User: Here is a nanobody designed against glutaredoxin 2 from Deinococcus.

Target: MTDSAAAPLPSTPLIPVFYTRASCKLCQQAEALLRAWEVPFQRVDIAGDEDLIARYGHHVPVLTLPLPGGERTLHRGPLTRSSLPALQLRLIRLRRELSSAPRQLH

Starting design: EVQLVESGGGLVQPGGSLRLSCAASGRSLLYLPTAWFRQAPGQEREFVAGILGVSGHTLYADSVRGRFTNSRDNSKNTLYLQMNSLRAEDTAVYYCAATERSLSPSEFRPENFDYWGQGTLVTVSS

In silico complex, binder last:
Amino acid sequence: MTDSAAAPLPSTPLIPVFYTRASCKLCQQAEALLRAWEVPFQRVDIAGDEDLIARYGHHVPVLTLPLPGGERTLHRGPLTRSSLPALQLRLIRLRRELSSAPRQLH
Amino acid sequence: EVQLVESGGGLVQPGGSLRLSCAASGRSLLYLPTAWFRQAPGQEREFVAGILGVSGHTLYADSVRGRFTNSRDNSKNTLYLQMNSLRAEDTAVYYCAATERSLSPSEFRPENFDYWGQGTLVTVSS
Repeated sequence: MTDSAAAPLPSTPLIPVFYTRASCKLCQQAEALLRAWEVPFQRVDIAGDEDLIARYGHHVPVLTLPLPGGERTLHRGPLTRSSLPALQLRLIRLRRELSSAPRQLH
Repeated sequence: EVQLVESGGGLVQPGGSLRLSCAASGRSLLYLPTAWFRQAPGQEREFVAGILGVSGHTLYADSVRGRFTNSRDNSKNTLYLQMNSLRAEDTAVYYCAATERSLSPSEFRPENFDYWGQGTLVTVSS
């Protein structure tokens, strides 16, 4: 279990978070597209958490990227087959911000 | 293997405060779902507070919302539970837990966590 580099991991993960609801047809379609495109993500069903429902309940599906200073939105609302180029471009831009940011990691 | 060690439990008067710590070793808790559970005598283990793995979003049981604050210090690989405005019904053994599975908020239940501390007793006595 112990990795050879036992040092703490970076404070900001680089994989997207996909916020969804089970009863949301557009969320199900978006999830299927993300999987078909092989976009890595951590799925989070917002049901059962009042704060996530308040934040995202009227906007799901929502894809974010956790960065220093908070989660940055990659996409809100329905995904379509043509959404991938814009999504990929936004992800590249946000990750570039991380690699060029001052050493104020959080 | 992740090893978890709780500390900070004790005896406190109603209305008082305690801060629990959970030091982790063997693996970083960053990106892992983590949680505090508690178990009163004769009761099932119940969820208190948690942190979604990748997103870092904090979760709270309704019974503790507004009174307890859950946090993680990634540089020390340590979880904290600040407990304020304590009540007699908060008396329990408090456990920290972690898992390598991805969990949504509704999945923060004891059966979904792989790594557990030994527990620390909190007694709130009038």

How does it sit?

Advisor: Structures and binding effects alike are model predictions, with no assay behind them. Numbering runs sequentially along each chain, not by an antibody scheme.

In CDR1, binder R27 and Y31 touch target M1 and T12. In CDR2, binder L52, V54 and S55 lie against target strand residues V44, Q42 and V17, while H57 hydrogen-bonds to target D49. CDR3 meets target D45 and D49, and framework R65 forms a salt bridge with target D51. Each variant is compared with the parent sequence, the best design so far.

User: Take R27Q, V54R, L103T and S104T. The old residues touch target M1, I15 and Q42, Q42 faintly, and D45, respectively. Does predicted binding rise?

Advisor: No, it falls, and no reliable pose emerges. Arginine may suit the partly nonpolar site around target I15 poorly, though any of the edits could be responsible.

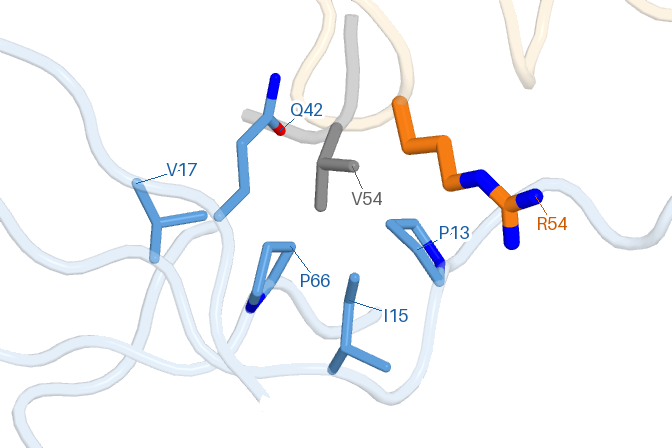
V54R laid onto the parent's pose near target I15 and Q42, with the old side chain gray, the new one orange and target residues blue. Each close-up shows one of several predicted models, with close polar atoms joined by dashes; some don't hold up in repeat predictions, and the text doesn't count them.

User: What is expected of R27K, G53S, V54F and L103F? R27 touches target M1, V54 packs against target I15 and Q42, and G53 and L103 graze that glutamine.

Advisor: Predicted binding is likely impaired, and the pose is uncertain. Enlarging several residues around target Q42 may crowd it.

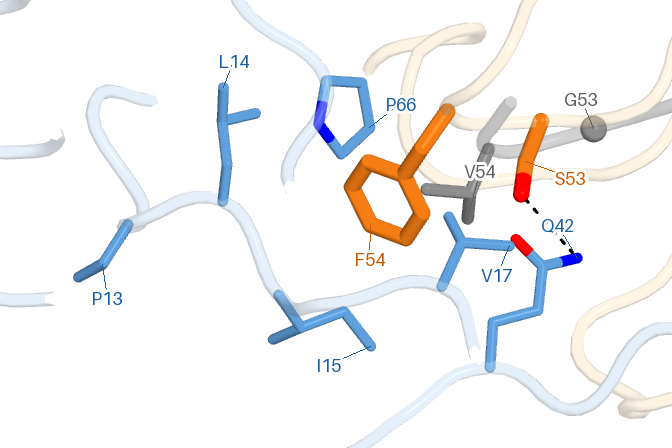
V54F and G53S near target I15, V17 and Q42.

User: P33 has no steady contact, while H57 bonds to target D49 and rests on target L52. Verdict on P33F with H57Y?

Advisor: Highly beneficial in the prediction, so this becomes the parent sequence. F33 packs against target Q42, and Y57 keeps histidine's contacts while also packing on target D49. The pose shifts: binder Y31 reaches target I15 and Q42, and S102 bonds to the backbone of target R43. Binder L52 loses its packing on target V44, but an unfavorable approach between binder D62 and target E50 also disappears. The larger rings probably fill the interface better, though their contributions cannot be separated.

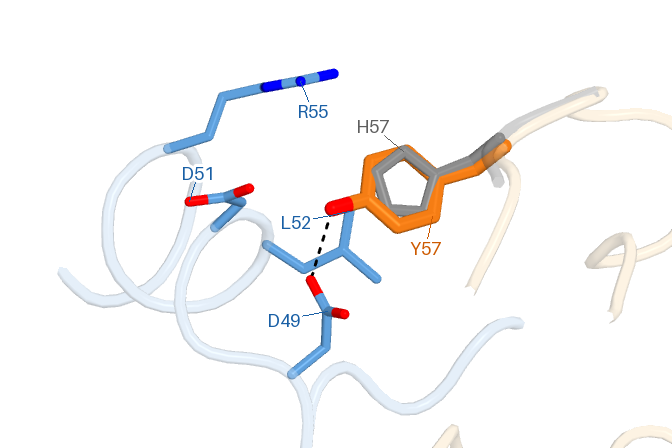
H57Y beside target D49, D51, L52 and R55.

User: L30 rests on target L14, and S104 on target D45. Do L30F and S104R reduce predicted binding?

Advisor: Yes, sharply, leaving no dependable pose. Arginine could in principle pair with the aspartate, but there may be too little room.

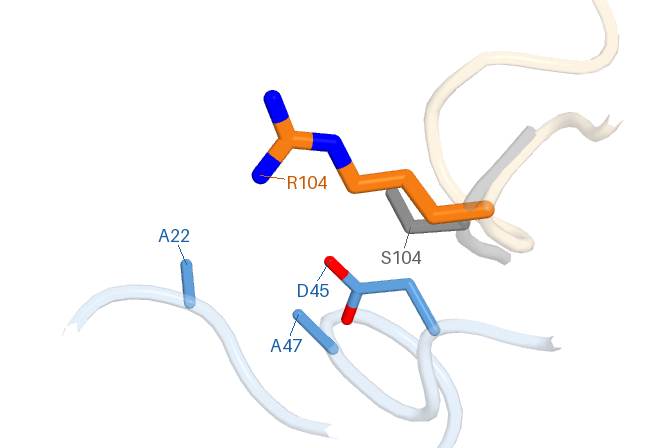
S104R near target D45 and A47.

User: Y57 contacts target D49 and L52, and S102 bonds to target R43's backbone. Is weaker binding predicted for Y57Q with S102T?

Advisor: Yes, much weaker binding is predicted, with the pose unresolved. Both replacements can still hydrogen-bond, so shape may matter: glutamine lacks a ring, and threonine adds a branch.

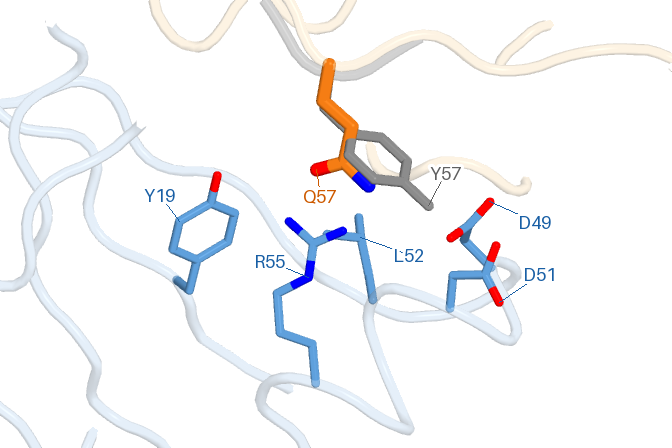
Y57Q laid onto the parent's pose near target D49 and L52.

User: Y31 touches target T12, P13, I15 and Q42, and binder L52 skims target V44. Does predicted binding rise after Y31R and L52F?

Advisor: No, it falls steeply, and the model cannot place the binder confidently. Arginine may be a poor substitute for a ring against this largely nonpolar loop.

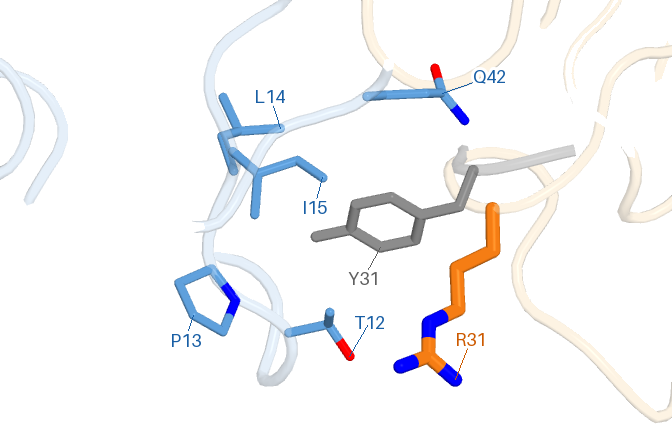
Y31R laid onto the parent's pose near target T12, P13 and I15.

User: S55 sits on target V17, and P105 on target A47, G48 and D49. What is the outlook for S55N with P105R?

Advisor: Binding is expected to be much impaired, with no trustworthy pose. Proline's compact, rigid ring may fit this loop in a way that arginine cannot, despite the acids nearby.

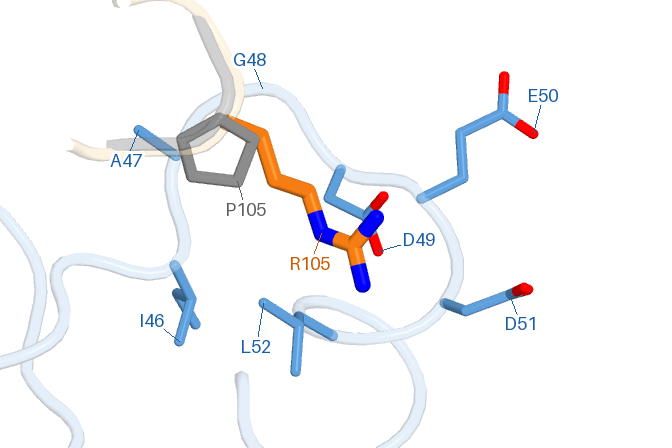
P105R laid onto the parent's pose near target A47, G48 and D49.

User: Verdict on G53I, S55Y, L59F and S102T? The old residues meet target Q42 (faintly), V17, D49 and R43, respectively.

Advisor: Strongly detrimental, by prediction, and no pose is convincing. Every edit adds bulk, so crowding is plausible.

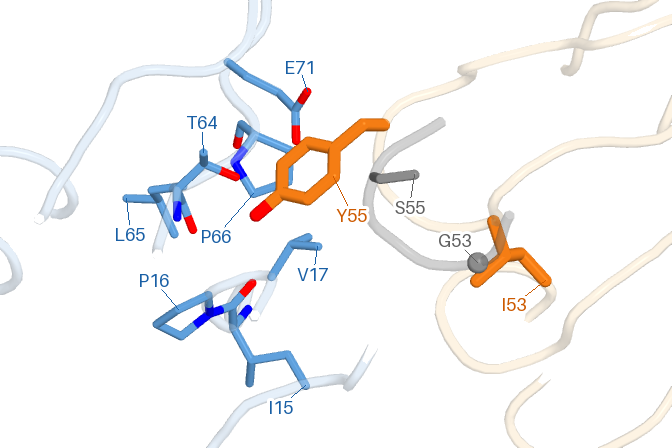
S55Y and G53I laid onto the parent's pose near target I15, V17 and P66.

User: Do F33V, S55G, S102D and P105S reduce predicted binding? Those positions currently touch target Q42, V17, R43 and the A47 to D49 loop, respectively.

Advisor: Yes, greatly, and the pose becomes uncertain. Trimming side chains probably sacrifices packing, and aspartate cannot donate a hydrogen bond as serine can.

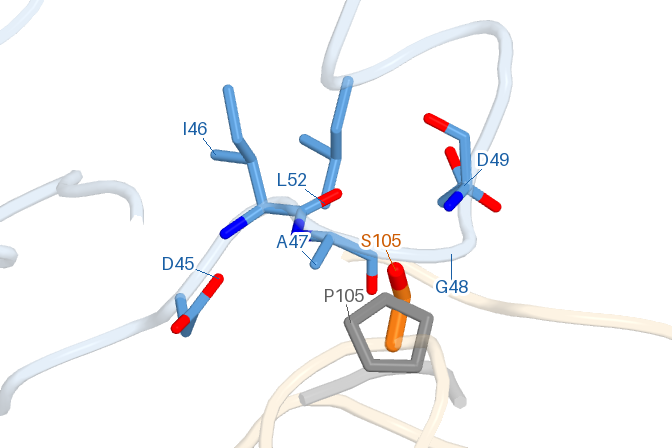
P105S laid onto the parent's pose near target A47, G48 and D49.

User: Is weaker binding expected from L32Y, S55P, S102T and E107G? L32 and E107 lack steady contacts, S55 touches target V17, and S102 bonds to target R43.

Advisor: Yes, far weaker binding is expected, without a settled pose. Proline could distort CDR2, and S102T again appears in a loss, but neither is isolated.

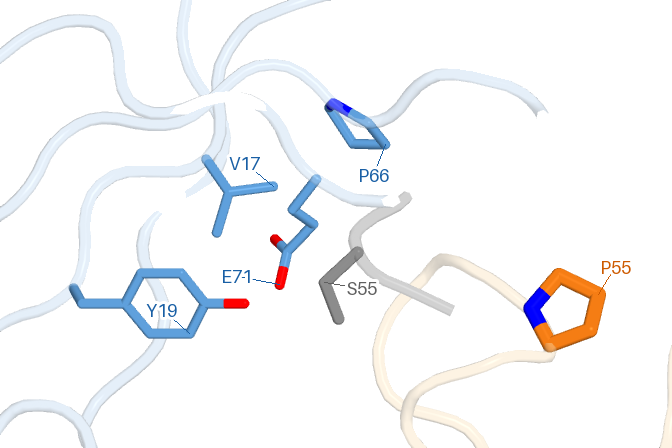
S55P laid onto the parent's pose near target V17 and Y19.

User: L32 has no steady contact, and L59 packs against target D49. Does predicted binding rise after L32Y and L59H?

Advisor: Yes, it rises, and both edits join the parent sequence. H59 keeps the packing and adds a hydrogen bond to target D49, which leucine's side chain cannot offer. Binder S104 and S106 gain contact with target A47, and Y31 trades target T12 and P13 for a bond to I15's backbone. Histidine is the likelier contributor, although Y32, still without steady contact, could act indirectly.

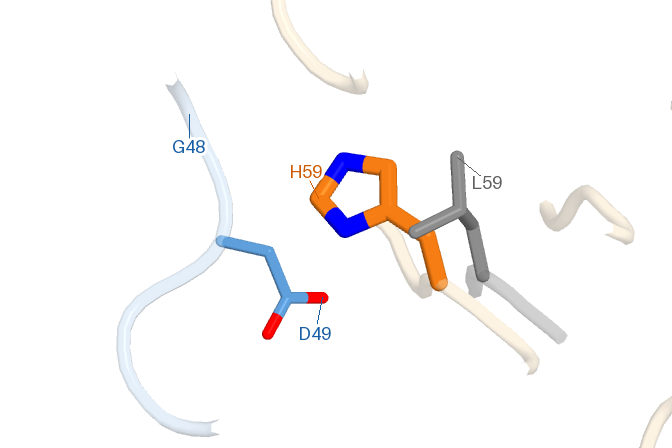
L59H beside target G48 and D49.

User: Y57 contacts target D49 and L52, and P105 spans target I46 to D49. What is expected of Y57R with P105L?

Advisor: Modelled binding is far poorer. R57 forms salt bridges with target D49 and D51 and packs on target Y19 and L52, but approaches the positive target R55. L105 reaches only target G48 and D49, the pose shifts, and binder H59 loses target D49. The salt bridges apparently cannot offset the repulsion and lost contacts.

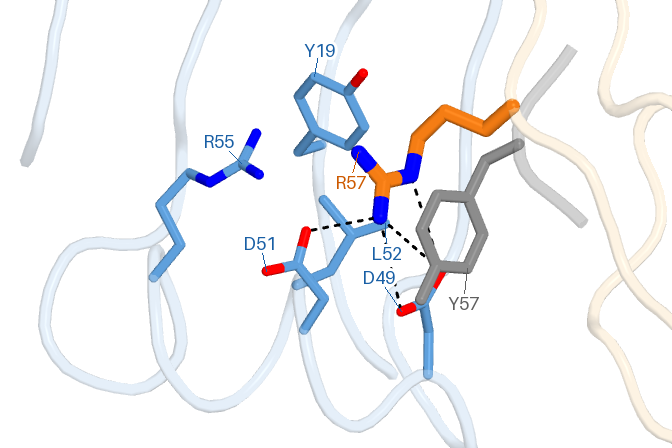
Y57R among target Y19, D49, D51, L52 and R55.

User: Verdict on G26Y, L30V, T58A and S106L? G26 has no steady contact, L30 rests on target L14, T58 brushes target D49, and S106 makes a backbone hydrogen bond with target A47.

Advisor: Beneficial in the prediction, and all four enter the parent sequence. L106 packs on target A47 and G48 in place of that bond. Binder V54 gains target L14, while S104 loses target A47. Y26, V30 and A58 show no change in contacts. Leucine covering the small loop residues may explain the gain, but it is not tested alone.

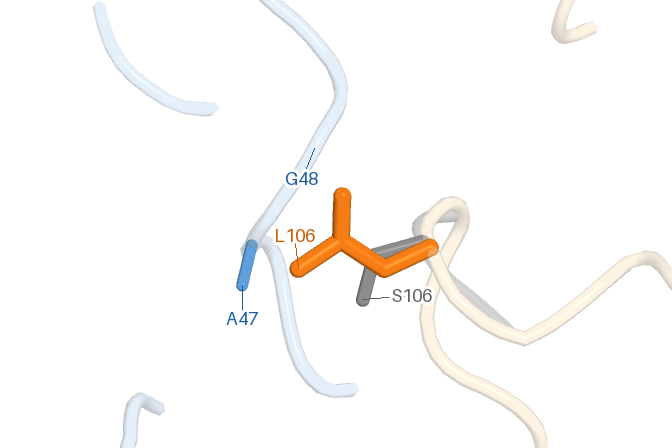
S106L beside target A47 and G48.

User: Do F33P, L52F, V54I and Y57R reduce predicted binding? F33 touches target Q42, binder L52 touches target V44, V54 meets target L14, Q42 and P66, and Y57 meets target D49 and L52.

Advisor: Yes, severely, with no credible pose. The variant removes both rings from the earlier large gain and may overfill the sites at binder positions 52 and 54.

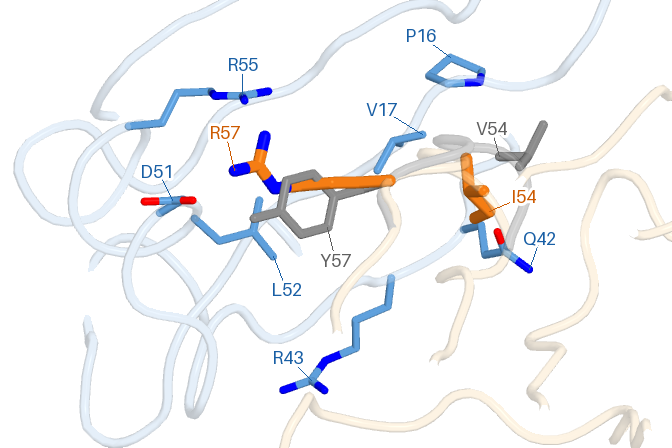
V54I and Y57R laid onto the parent's pose near target V17, Q42, L52 and R55.

User: F33 packs on target Q42, Y57 and H59 bond to target D49, and A58 grazes it. Is weaker binding predicted for F33M, Y57H, A58T and H59L?

Advisor: Yes, weaker binding is predicted. H57 retains tyrosine's contacts and T58 still grazes target D49, but L59 loses its hydrogen bond and M33 only skims target Q42 to V44. Binder Y31 loses its bond to target I15, and binder L52 leaves target V44. This suggests that the ring at 33 and the polar group at 59 are useful.

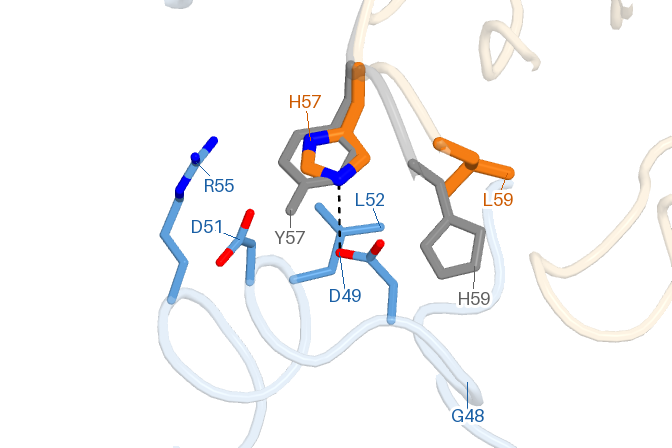
Y57H and H59L near target D49 and L52.

User: S104 rests on target D45, and P105 on target A47 to D49. Does predicted binding rise after S104N and P105G?

Advisor: No, it drops heavily, and the pose is in doubt. Glycine removes proline's packing surface and may loosen CDR3.

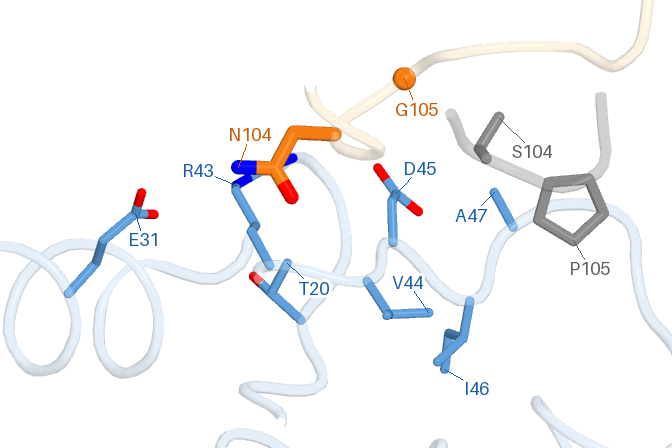
P105G and S104N laid onto the parent's pose near target D45, I46 and A47.

User: Y31 contacts target L14, I15 and Q42, and S104 touches target D45. What is expected of Y31N with S104G?

Advisor: Predicted binding is much impaired, with no firm pose. Both side chains shrink, probably giving up packing on separate parts of the site.

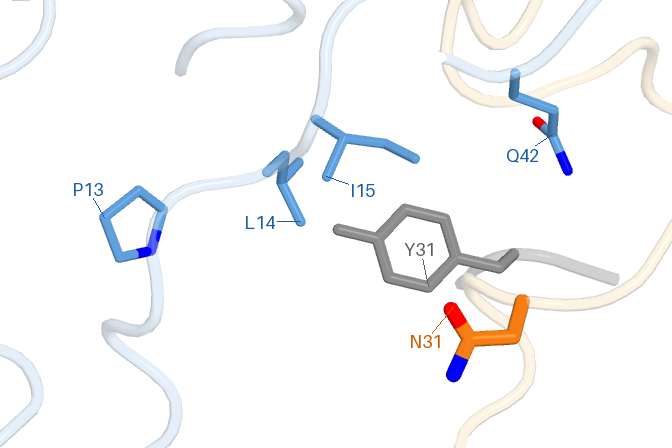
Y31N laid onto the parent's pose near target L14, I15 and Q42.

User: G53 skims target Q42, and P105 lies on target A47 to D49. Verdict on G53H with P105T?

Advisor: Strongly detrimental as modelled, and the placement is unreliable. Histidine may not fit where glycine sits, and threonine lacks proline's rigidity.

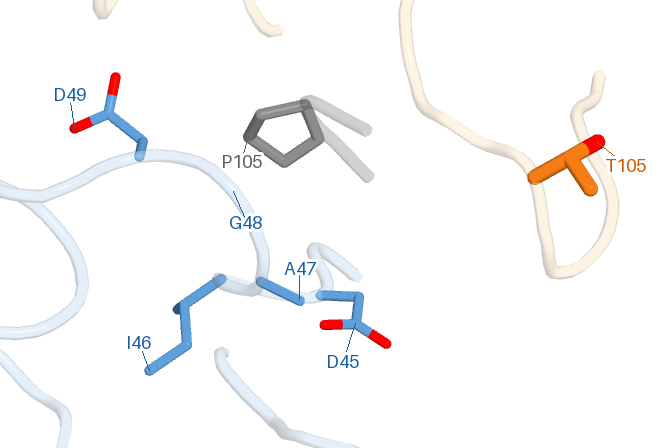
P105T laid onto the parent's pose near target A47, G48 and D49.

User: Which design is best overall?

Advisor: The one carrying G26Y, L30V, L32Y, P33F, H57Y, T58A, L59H and S106L. It is predicted to bind far better than the start, with a confidently modelled interface.

Final design: EVQLVESGGGLVQPGGSLRLSCAASYRSLVYYFTAWFRQAPGQEREFVAGILGVSGYAHYADSVRGRFTNSRDNSKNTLYLQMNSLRAEDTAVYYCAATERSLSPLEFRPENFDYWGQGTLVTVSS

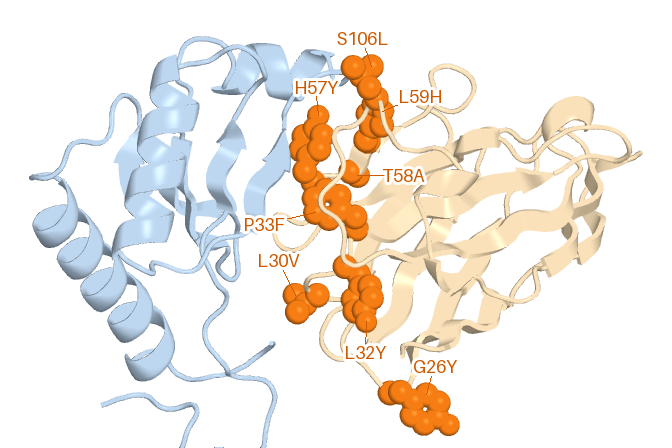
The final complex, with the target pale blue, the binder pale orange and side chains that differ from the start as orange spheres.

User: So what does this target want from a binder?

Advisor: The predictions favor close packing across three patches, though edits always come in groups, so individual preferences are inferences.

Around target L14, I15 and Q42, they favor aromatic rings at binder 31 and 33, with compact nonpolar residues such as valine at 30 and 54. Along the target's strands, they favor keeping binder L52 against V44, glycine at 53, and serines at 55, 102 and 104 against V17, R43 and D45. At the target's A47 to D49 loop, they favor binder P105 and L106 for packing, with hydrogen-bonding rings, Y57 and H59, meeting D49.

They argue against adding bulk at binder 52 to 55, or replacing Y31, P105 or the contacting serines. Arginine also looks best avoided at this interface: despite the target's acidic patch, every variant introducing one is predicted to bind less well.